Mutations in a nanobody against a Sphingomonas DNA-binding protein

The nanobody covered a surface formed by the end of one helix, the loop that follows it, part of a later helix and a stretch near the N-terminus. This surface belongs to the target, a DNA-binding protein from an unclassified Sphingomonas. Every structure and every effect on binding described here was computed rather than measured.

Target sequence: MVSNASPADLLYGLAAIGDHLGLTARQVENLASKGELPTLKLASTVCARRSTIAKHFAAAERAAMTKREGR

Starting nanobody: QVQLVESGGGLVQAGGSLRLSCAASGRTLGYFPMAWFRQAPGKEREFVAAVSVLGITNYADSVKGRFTISRDNAKNTVFLQMNSLKPEDTAVYYCAALLSFRGGYSESNVAYWGQGTQVTVSS

Modelled complex:
């Protein structure tokens, strides 16, 4: 049972991940299969955590900004 | 817990522009799609615009082409640029963190609300 005091961090399934990102389930599946999204599996279901996705894209953005600023 | 604080509202003449800001405290906004809603006197709160964590946007038909939502995750801030304002845009504007970007724009899909900022567009 999940409390509504805070939103659940886990996104269960390709559709939920897509709903979060603004992508289709197919786009999410393609990115996950290429290792471009930090996903995990619970049995046969592809899942992701909001927090892990946020850290992933923040790190990529910081790396790009550091490269531009370090020129 | 996320606390959302809007600013930038005010009185503006029809045809004018305003930019609203929504600053977050607590958790990073990178965890949530973000949206703006508005509530005119005597009406229900309605969806205005949303932006996903990747920057993908969606707009209510009544504001398409006039309003632009954006986010700056490094500053933990969301913006709403409002151009070509009309008197019917007069409302309290609320920043919101959504549970999902495609989960619909009913209030049941909203995790956190801001306190609102008044926008008044005069003729």
């Amino acid at each position: 049972m999940v409390s509504n005091a805070s939103p659940a961090d886990l996104l269960y399934g390709l559709a939920a991940i897509g709903d979060h990102l603004g992508l289709t389930a197919r786009q999410v599946e393609n990115l996950a299969s290429k290792g471009e999204l930090p996903t995990l599996k619970l049995a046969s279901t592809v899942c992701a955590r909001r927090s892990t996705i946020a850290k992933h894209f923040a790190a990529a953005e910081r790396a790009a900004m550091t490269k531009r600023e370090g020129r | 817990q996320v606390q959302l604080v809007e600013s930038g509202g005010g009185l503006v003449q029809a045809g004018g522009s305003l930019r609203l800001s929504c600053a977050a405290s607590g958790r990073t906004l990178g965890y949530f799609p973000m949206a703006w809603f508005r509530q005119a006197p005597g009406k229900e709160r309605e969806f205005v615009a949303a932006v996903s964590v990747l920057g993908i946007t969606n707009y209510a038909d009544s504001v398409k082409g006039r309003f632009t939502i954006s986010r700056d995750n490094a500053k933990n801030t969301v913006f709403l640029q409002m151009n070509s304002l009309k008197p019917e845009d007069t409302a309290v504007y609320y920043c919101a963190a959504l549970l999902s970007f495609r989960g619909g724009y009913s209030e049941s899909n909203v995790a956190y609300w801001g306190q609102g900022t008044q926008v008044t567009v005069s003729s």

Residues are numbered sequentially along each chain, without an antibody numbering scheme. All mutations were in the nanobody, and each trial was built on and compared with the best design so far, called the template.

Trial 1. V53Q, in CDR2, was predicted to destabilize the complex. The binder's Val53 had packed against the target's His20, whereas the glutamine variant could not be placed with confidence. A longer, polar side chain may have been a poor substitute for a compact hydrophobic one there. The template kept valine.

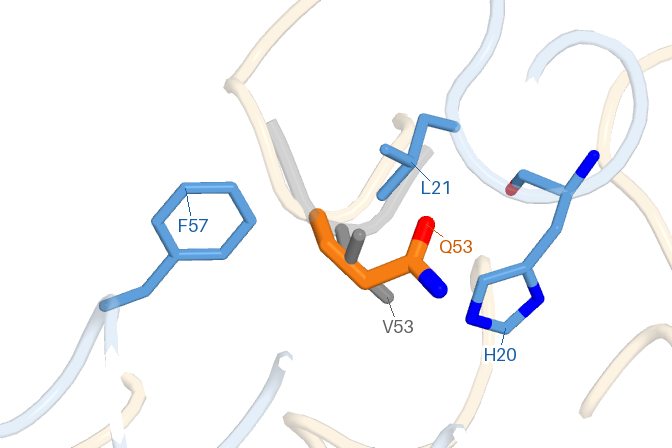
V53Q near target His20, Leu21 and Phe57, with the old side chain in gray, the new one in orange and target residues in blue. The close-ups each come from a single predicted structure, whose polar contacts are dashed; only those that persist from model to model count as bonds in the text.

Trial 2. F32L, in CDR1, was also predicted to destabilize the complex. The binder's Phe32 had rested on the target's Pro7, and no reliable binding arrangement emerged with leucine. Aromatic faces pack well against proline rings, so losing that flat surface may have been the cost. Phenylalanine stayed.

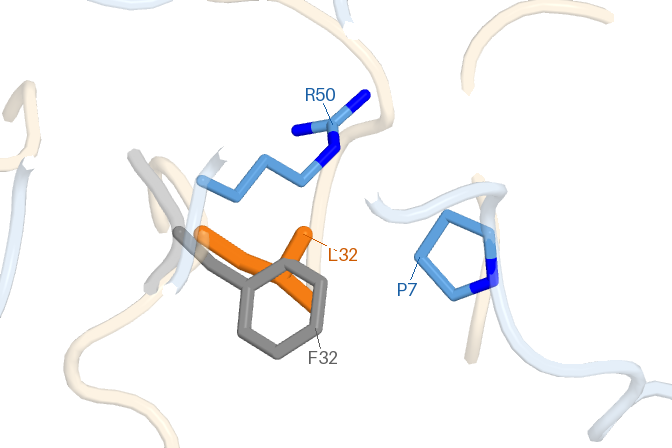
F32L beside target Pro7 and Arg50.

Trial 3. L54I, in CDR2, was predicted to stabilize the complex and became the template. Like the leucine before it, the binder's Ile54 lay on the hydrophobic patch of target Leu21, Leu23 and Phe57. The binder's Phe32 also gained contact with target Arg50. Since position 54 kept its partners, any advantage probably came from how the differently branched side chain fitted among them.

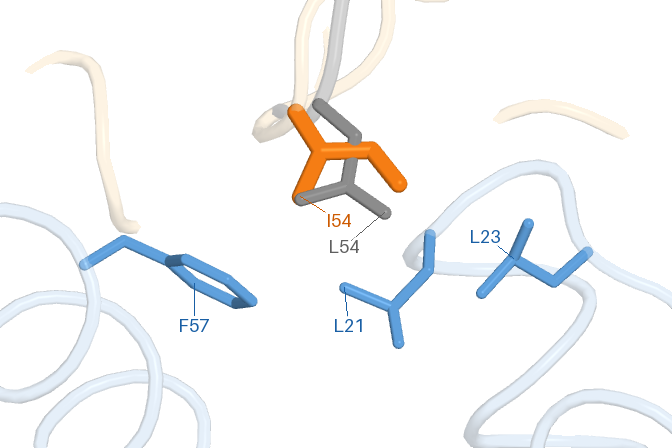
L54I with target Leu21, Leu23 and Phe57.

Trial 4. Together, F32I, S52D and R102N were predicted to destabilize the complex greatly, and were discarded. In the template, Phe32 had contacted target Pro7 and Arg50, Ser52 had hydrogen-bonded to the backbone of target Leu21, and Arg102 had bonded to the backbones of target Asp19 and Leu23. The variant had no dependable pose, and with all three CDRs altered, no single mutation could be blamed.

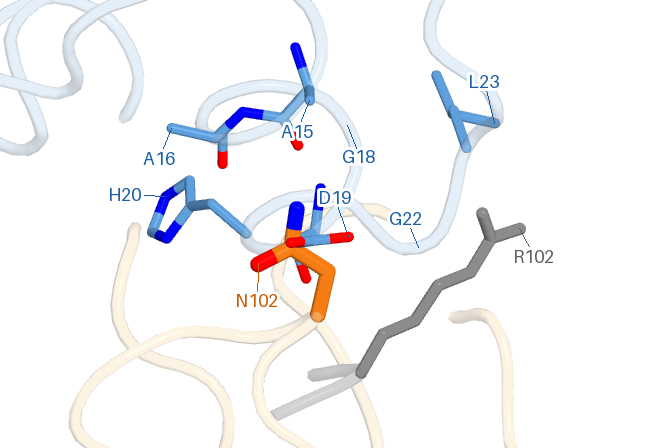
R102N, with the variant overlaid on the template's pose, near target Asp19, Gly22 and Leu23.

Trial 5. The prediction for R102G, in CDR3, was a less stable complex, so arginine was retained. The binder's Arg102 had paired backbone to backbone with target Asp19, packed against that residue and hydrogen-bonded to the backbone of target Leu23. The glycine variant's position was uncertain. Glycine can still form backbone bonds, so the missing side chain or a more flexible loop was the likelier cause.

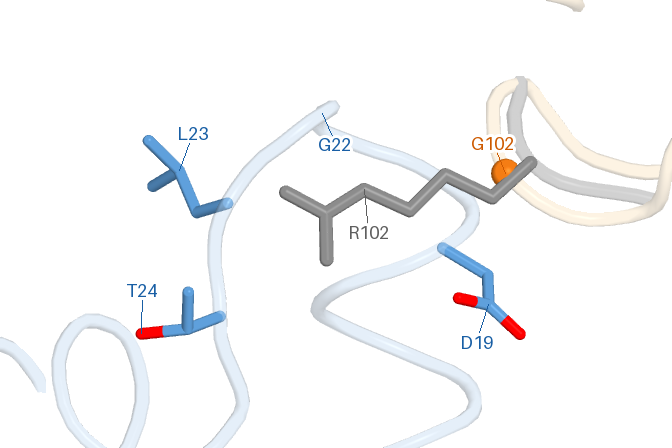
R102G near target Asp19, Gly22, Leu23 and Thr24.

Trial 6. T28P in CDR1, with L99I and S100R in CDR3, was predicted to stabilize the complex, and all three entered the template. Binder position 28 had no consistent target contact before or after. Ile99 preserved the packing on target Pro7 and the backbone hydrogen bond to target Arg50. Arg100 lay against target Asp19 as serine had, now offering a complementary charge.

Elsewhere in the binder, Ala111 gained contact with target Pro7, while Tyr112 left that proline and hydrogen-bonded to target Ser6. Binder Tyr31 and Phe32 lost contact with target Ala54 and Arg50, respectively. The benefit could not be assigned to one mutation.

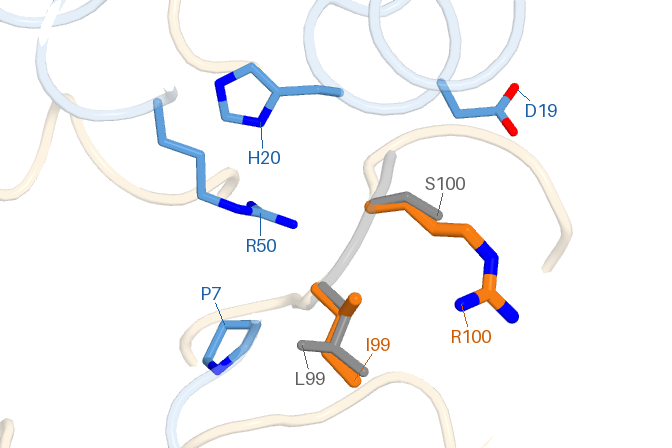
L99I and S100R with target Pro7, Asp19, His20 and Arg50.

Trial 7. F101H, in CDR3, was predicted to destabilize the complex and was not kept. The binder's His101 retained phenylalanine's backbone hydrogen bond with target Asp19 and its packing on target Gly22, but binder Val53 lost contact with target Leu21. Glycine leaves the backbone exposed, and a large nonpolar ring may have covered it better than a smaller, polar one.

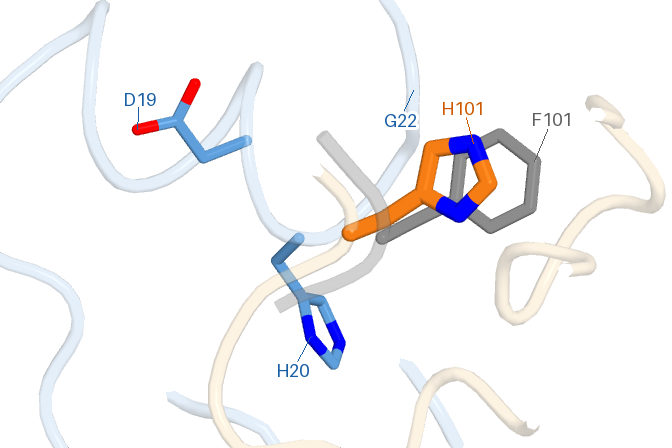
F101H beside target Asp19, His20 and Gly22.

Trial 8. Predicted stability rose with Y112W, in CDR3, which was carried forward. The binder's Tyr112 had packed on and hydrogen-bonded to target Ser6, whereas tryptophan packed on target Pro7. Binder Tyr31 regained target Ala54, and binder Phe32 regained target Arg50. A broad indole ring against proline, along with the restored CDR1 contacts, apparently outweighed the lost hydrogen bond.

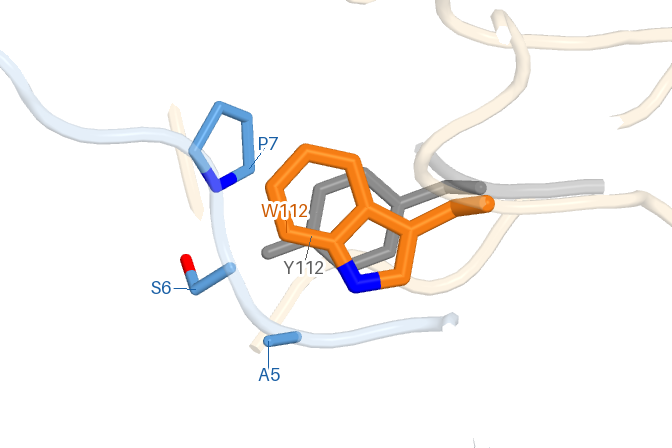
Y112W with target Ala5, Ser6 and Pro7.

Trial 9. Y31Q, in CDR1, left the predicted stability essentially unchanged, and the template stood. The binder's Tyr31 had packed on target Ser51 and Ala54, while glutamine lay against target Arg50 and Ser51. The salt bridge that binder Arg102 made with target Asp19 in this template was lost. Position 31 seemed able to manage without an aromatic ring.

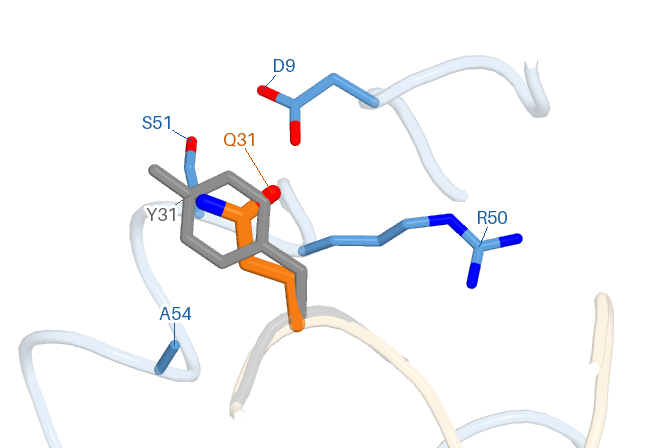
Y31Q near target Arg50, Ser51 and Ala54.

Trial 10. G30S, in CDR1, made no appreciable difference to the predicted stability and was not adopted. The binder's Gly30 had only grazed target Arg50 and Ala54, and serine just brushed Ala54. A small side chain at this edge of the interface probably had little to gain or disturb.

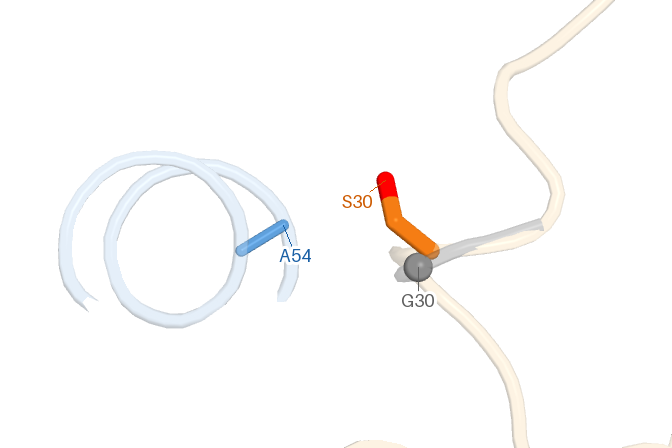
G30S next to target Ala54.

Trial 11. A large destabilization was predicted for F32Y combined with R100V, and neither was kept. The binder's Phe32 had contacted target Pro7 and Arg50, and its Arg100 had lain against target Asp19. The variant could not be positioned reliably. It added a hydroxyl at one site and put a branched hydrophobic group beside an acid at the other, and this trial did not separate the two effects.

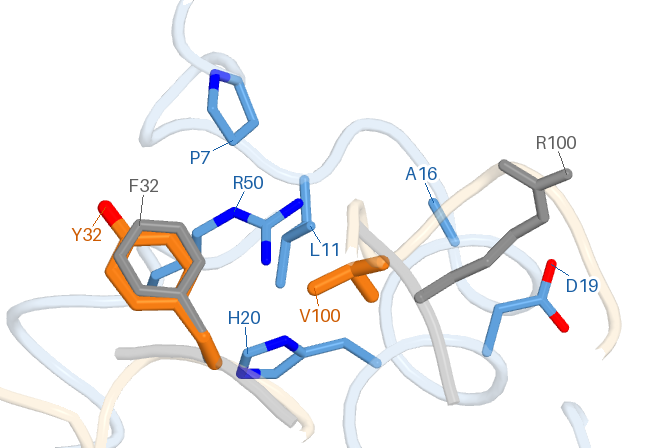
R100V and F32Y, with the variant overlaid on the template's pose, near target Pro7, Asp19, His20 and Arg50.

Trial 12. Y31D, F32L and F101H were jointly predicted to destabilize the complex severely, and were dropped. They replaced the binder's aromatic rings at target Ser51 and Ala54, at Pro7 and Arg50, and at Gly22, and no convincing pose remained. F32L and F101H had each been unfavorable alone on earlier templates, so the aspartate's share was unknown.

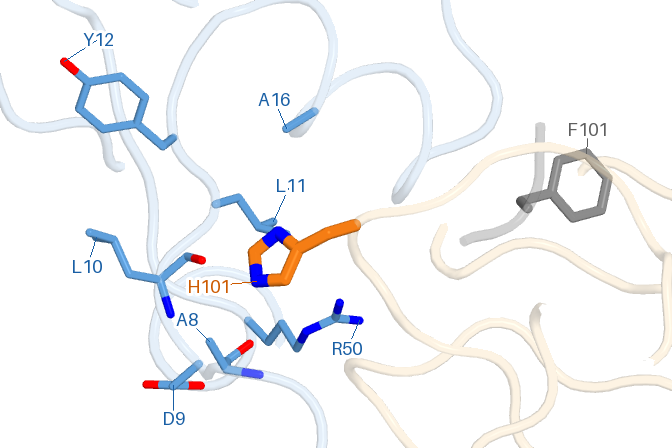
F101H, with the variant overlaid on the template's pose, near target Leu11, Tyr12, Ala16 and Arg50.

Trial 13. S52L, in CDR2, was by itself predicted to destabilize the complex greatly. The binder's Ser52 had hydrogen-bonded to the backbone of target Leu21, and the leucine variant found no trustworthy placement. Leucine has no hydroxyl and needs more room, so both the lost bond and crowding may have contributed. Serine remained.

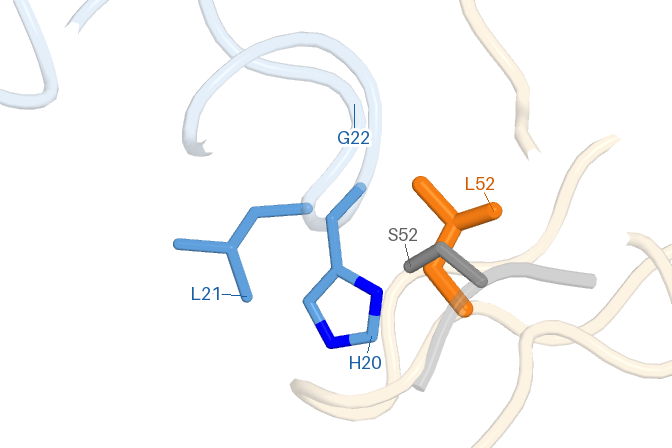
S52L beside target His20, Leu21 and Gly22.

Trial 14. With F101I, the complex was predicted to be far less stable, and the template was unchanged. The binder's Ile101 kept the backbone hydrogen bond with target Asp19 but no longer packed on target Gly22, and binder Ile56 lost that glycine too. Alongside the milder penalty for histidine, this suggested that a flat ring mattered more here than hydrophobicity alone.

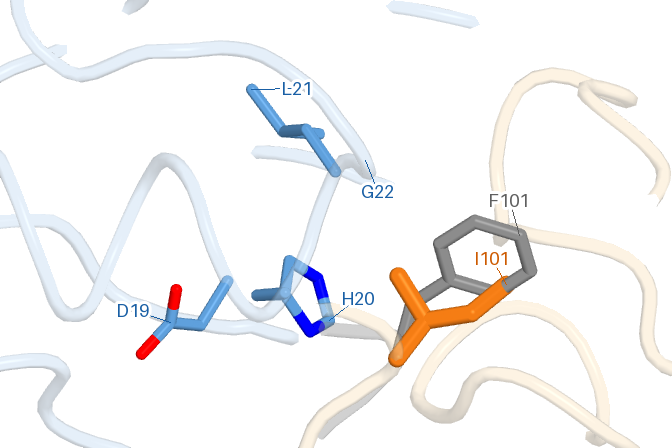
F101I with target Asp19, His20, Leu21 and Gly22.

Trial 15. Y31E, with the reversions I99L and R100S, was predicted to destabilize the complex and was set aside. The binder's Glu31 contacted target Arg50 and Ser51 instead of Ser51 and Ala54, while positions 99 and 100 kept their partners. Binder Arg102 lost its salt bridge with target Asp19 and its packing on target Leu23 and Thr24. That looser CDR3 contact may have mattered, although the responsible mutation was not isolated.

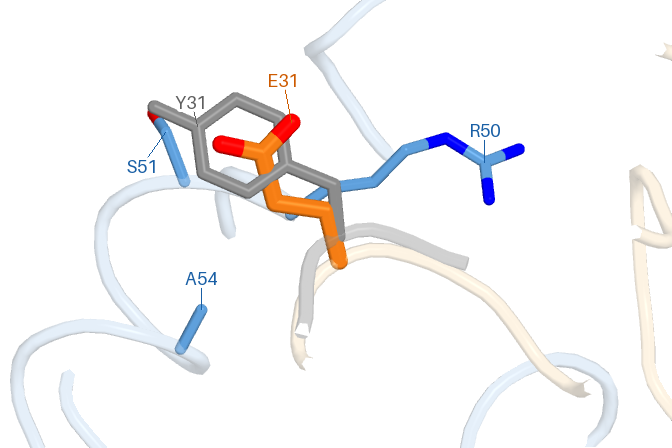
Y31E near target Arg50, Ser51 and Ala54.

Trial 16. The combination of Y31L, I56S and R102V was predicted to destabilize the complex markedly, and was not carried forward. In the template, Tyr31 had lain on target Ser51 and Ala54, Ile56 on target Gly22 and Leu23, and Arg102 across target Asp19 and Gly22 to Thr24. The variant's pose was unresolved. Shortening two side chains over the same target loop was a plausible but unproven cause.

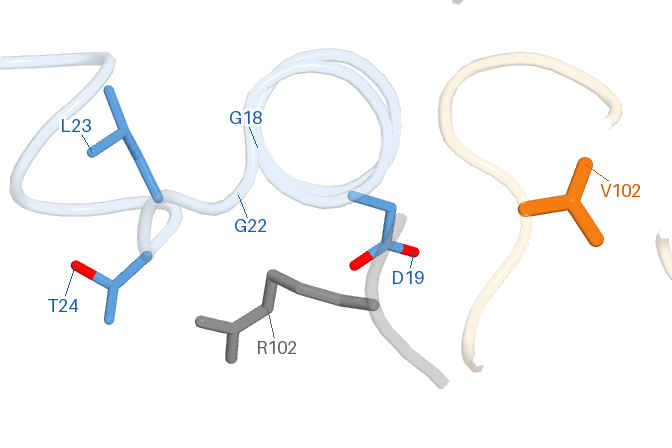
R102V, with the variant overlaid on the template's pose, near target Asp19, Gly22, Leu23 and Thr24.

Trial 17. L29I and Y31L, both in CDR1, were predicted to stabilize the complex and formed the new template. Binder position 29 made no lasting target contact with either side chain. Leu31 packed on target Arg50 and Ser51, giving up Ala54, and binder Phe32 lost target Arg50. Leucine may have suited the aliphatic stem of that arginine, but glutamine had reached the same partners without benefit, and the contacts did not reveal which mutation helped.

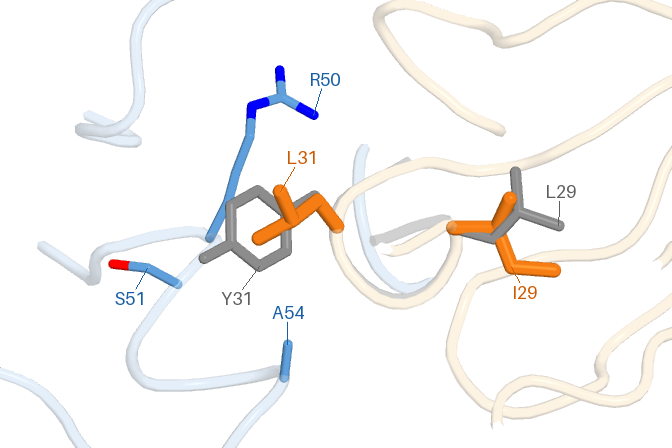
Y31L and L29I near target Arg50, Ser51 and Ala54.

Trial 18. F32Y alone had little effect on the predicted stability, so phenylalanine stayed. The binder's Tyr32 packed on target Pro7 as before, although binder Val110 lost a backbone hydrogen bond to target Asn4. Tolerance of tyrosine but not leucine supported a preference for an aromatic ring. It also pointed toward R100V, or the pairing, as the problem in trial 11, though the templates differed.

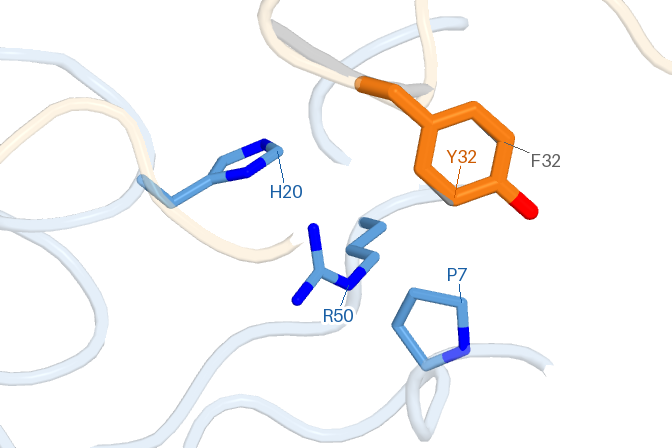
F32Y with target Pro7, His20 and Arg50.

Trial 19. G30I with L31H was predicted to destabilize the complex substantially, and both were left out. The binder's Gly30 had been in marginal contact with target Ala54, and its Leu31 had packed on target Arg50 and Ser51. No firm pose was obtained for the variant. Isoleucine may have been too bulky where serine had fitted, but an effect of the histidine could not be excluded.

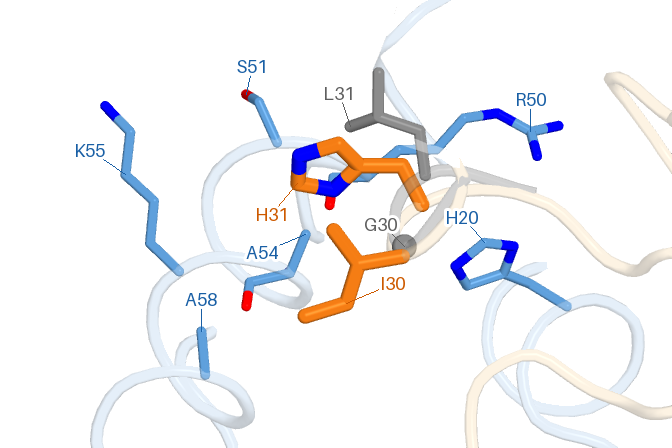
L31H and G30I, with the variant overlaid on the template's pose, near target Arg50, Ser51 and Ala54.

The best design was the template from trial 17, carrying T28P, L29I, Y31L, L54I, L99I, S100R and Y112W. Its interface was modelled with confidence, and its complex was predicted to be far more stable than the starting one.

Final nanobody: QVQLVESGGGLVQAGGSLRLSCAASGRPIGLFPMAWFRQAPGKEREFVAAVSVIGITNYADSVKGRFTISRDNAKNTVFLQMNSLKPEDTAVYYCAALIRFRGGYSESNVAWWGQGTQVTVSS

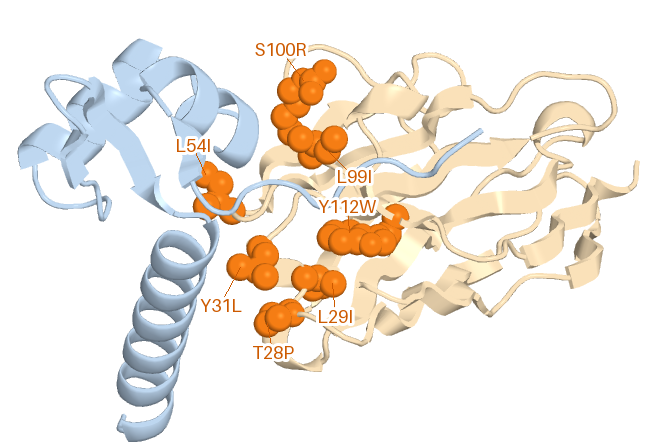
The whole final complex, with the target in pale blue, the binder in pale orange and side chains that differ from the start as orange spheres.

The predictions favored a binder that closely covered the target's Asp19 to Thr24 segment. In CDR2, this meant a small hydrogen-bonding serine at 52 for the backbone of target Leu21, valine at 53 against target His20, and isoleucine at 54 on target Leu21, Leu23 and Phe57, with Ile56 alongside. In CDR3, binder positions 101 and 102 paired with the backbone of target Asp19. Phenylalanine was preferred at 101 to cover target Gly22, and arginine at 102 to reach along the loop and form a salt bridge with Asp19.

At the target's Pro7, the predictions favored aromatic rings: phenylalanine or tyrosine at binder position 32 and tryptophan at 112. Binder Ile99, Arg100 and Leu31 were gained only within groups of mutations, so their individual value was less certain. The changes to avoid, as predicted, were bulk at binder position 52, glutamine at 53, loss of the ring at 32, replacement of the phenylalanine at 101 with histidine or isoleucine, and removal of the arginine side chain at 102.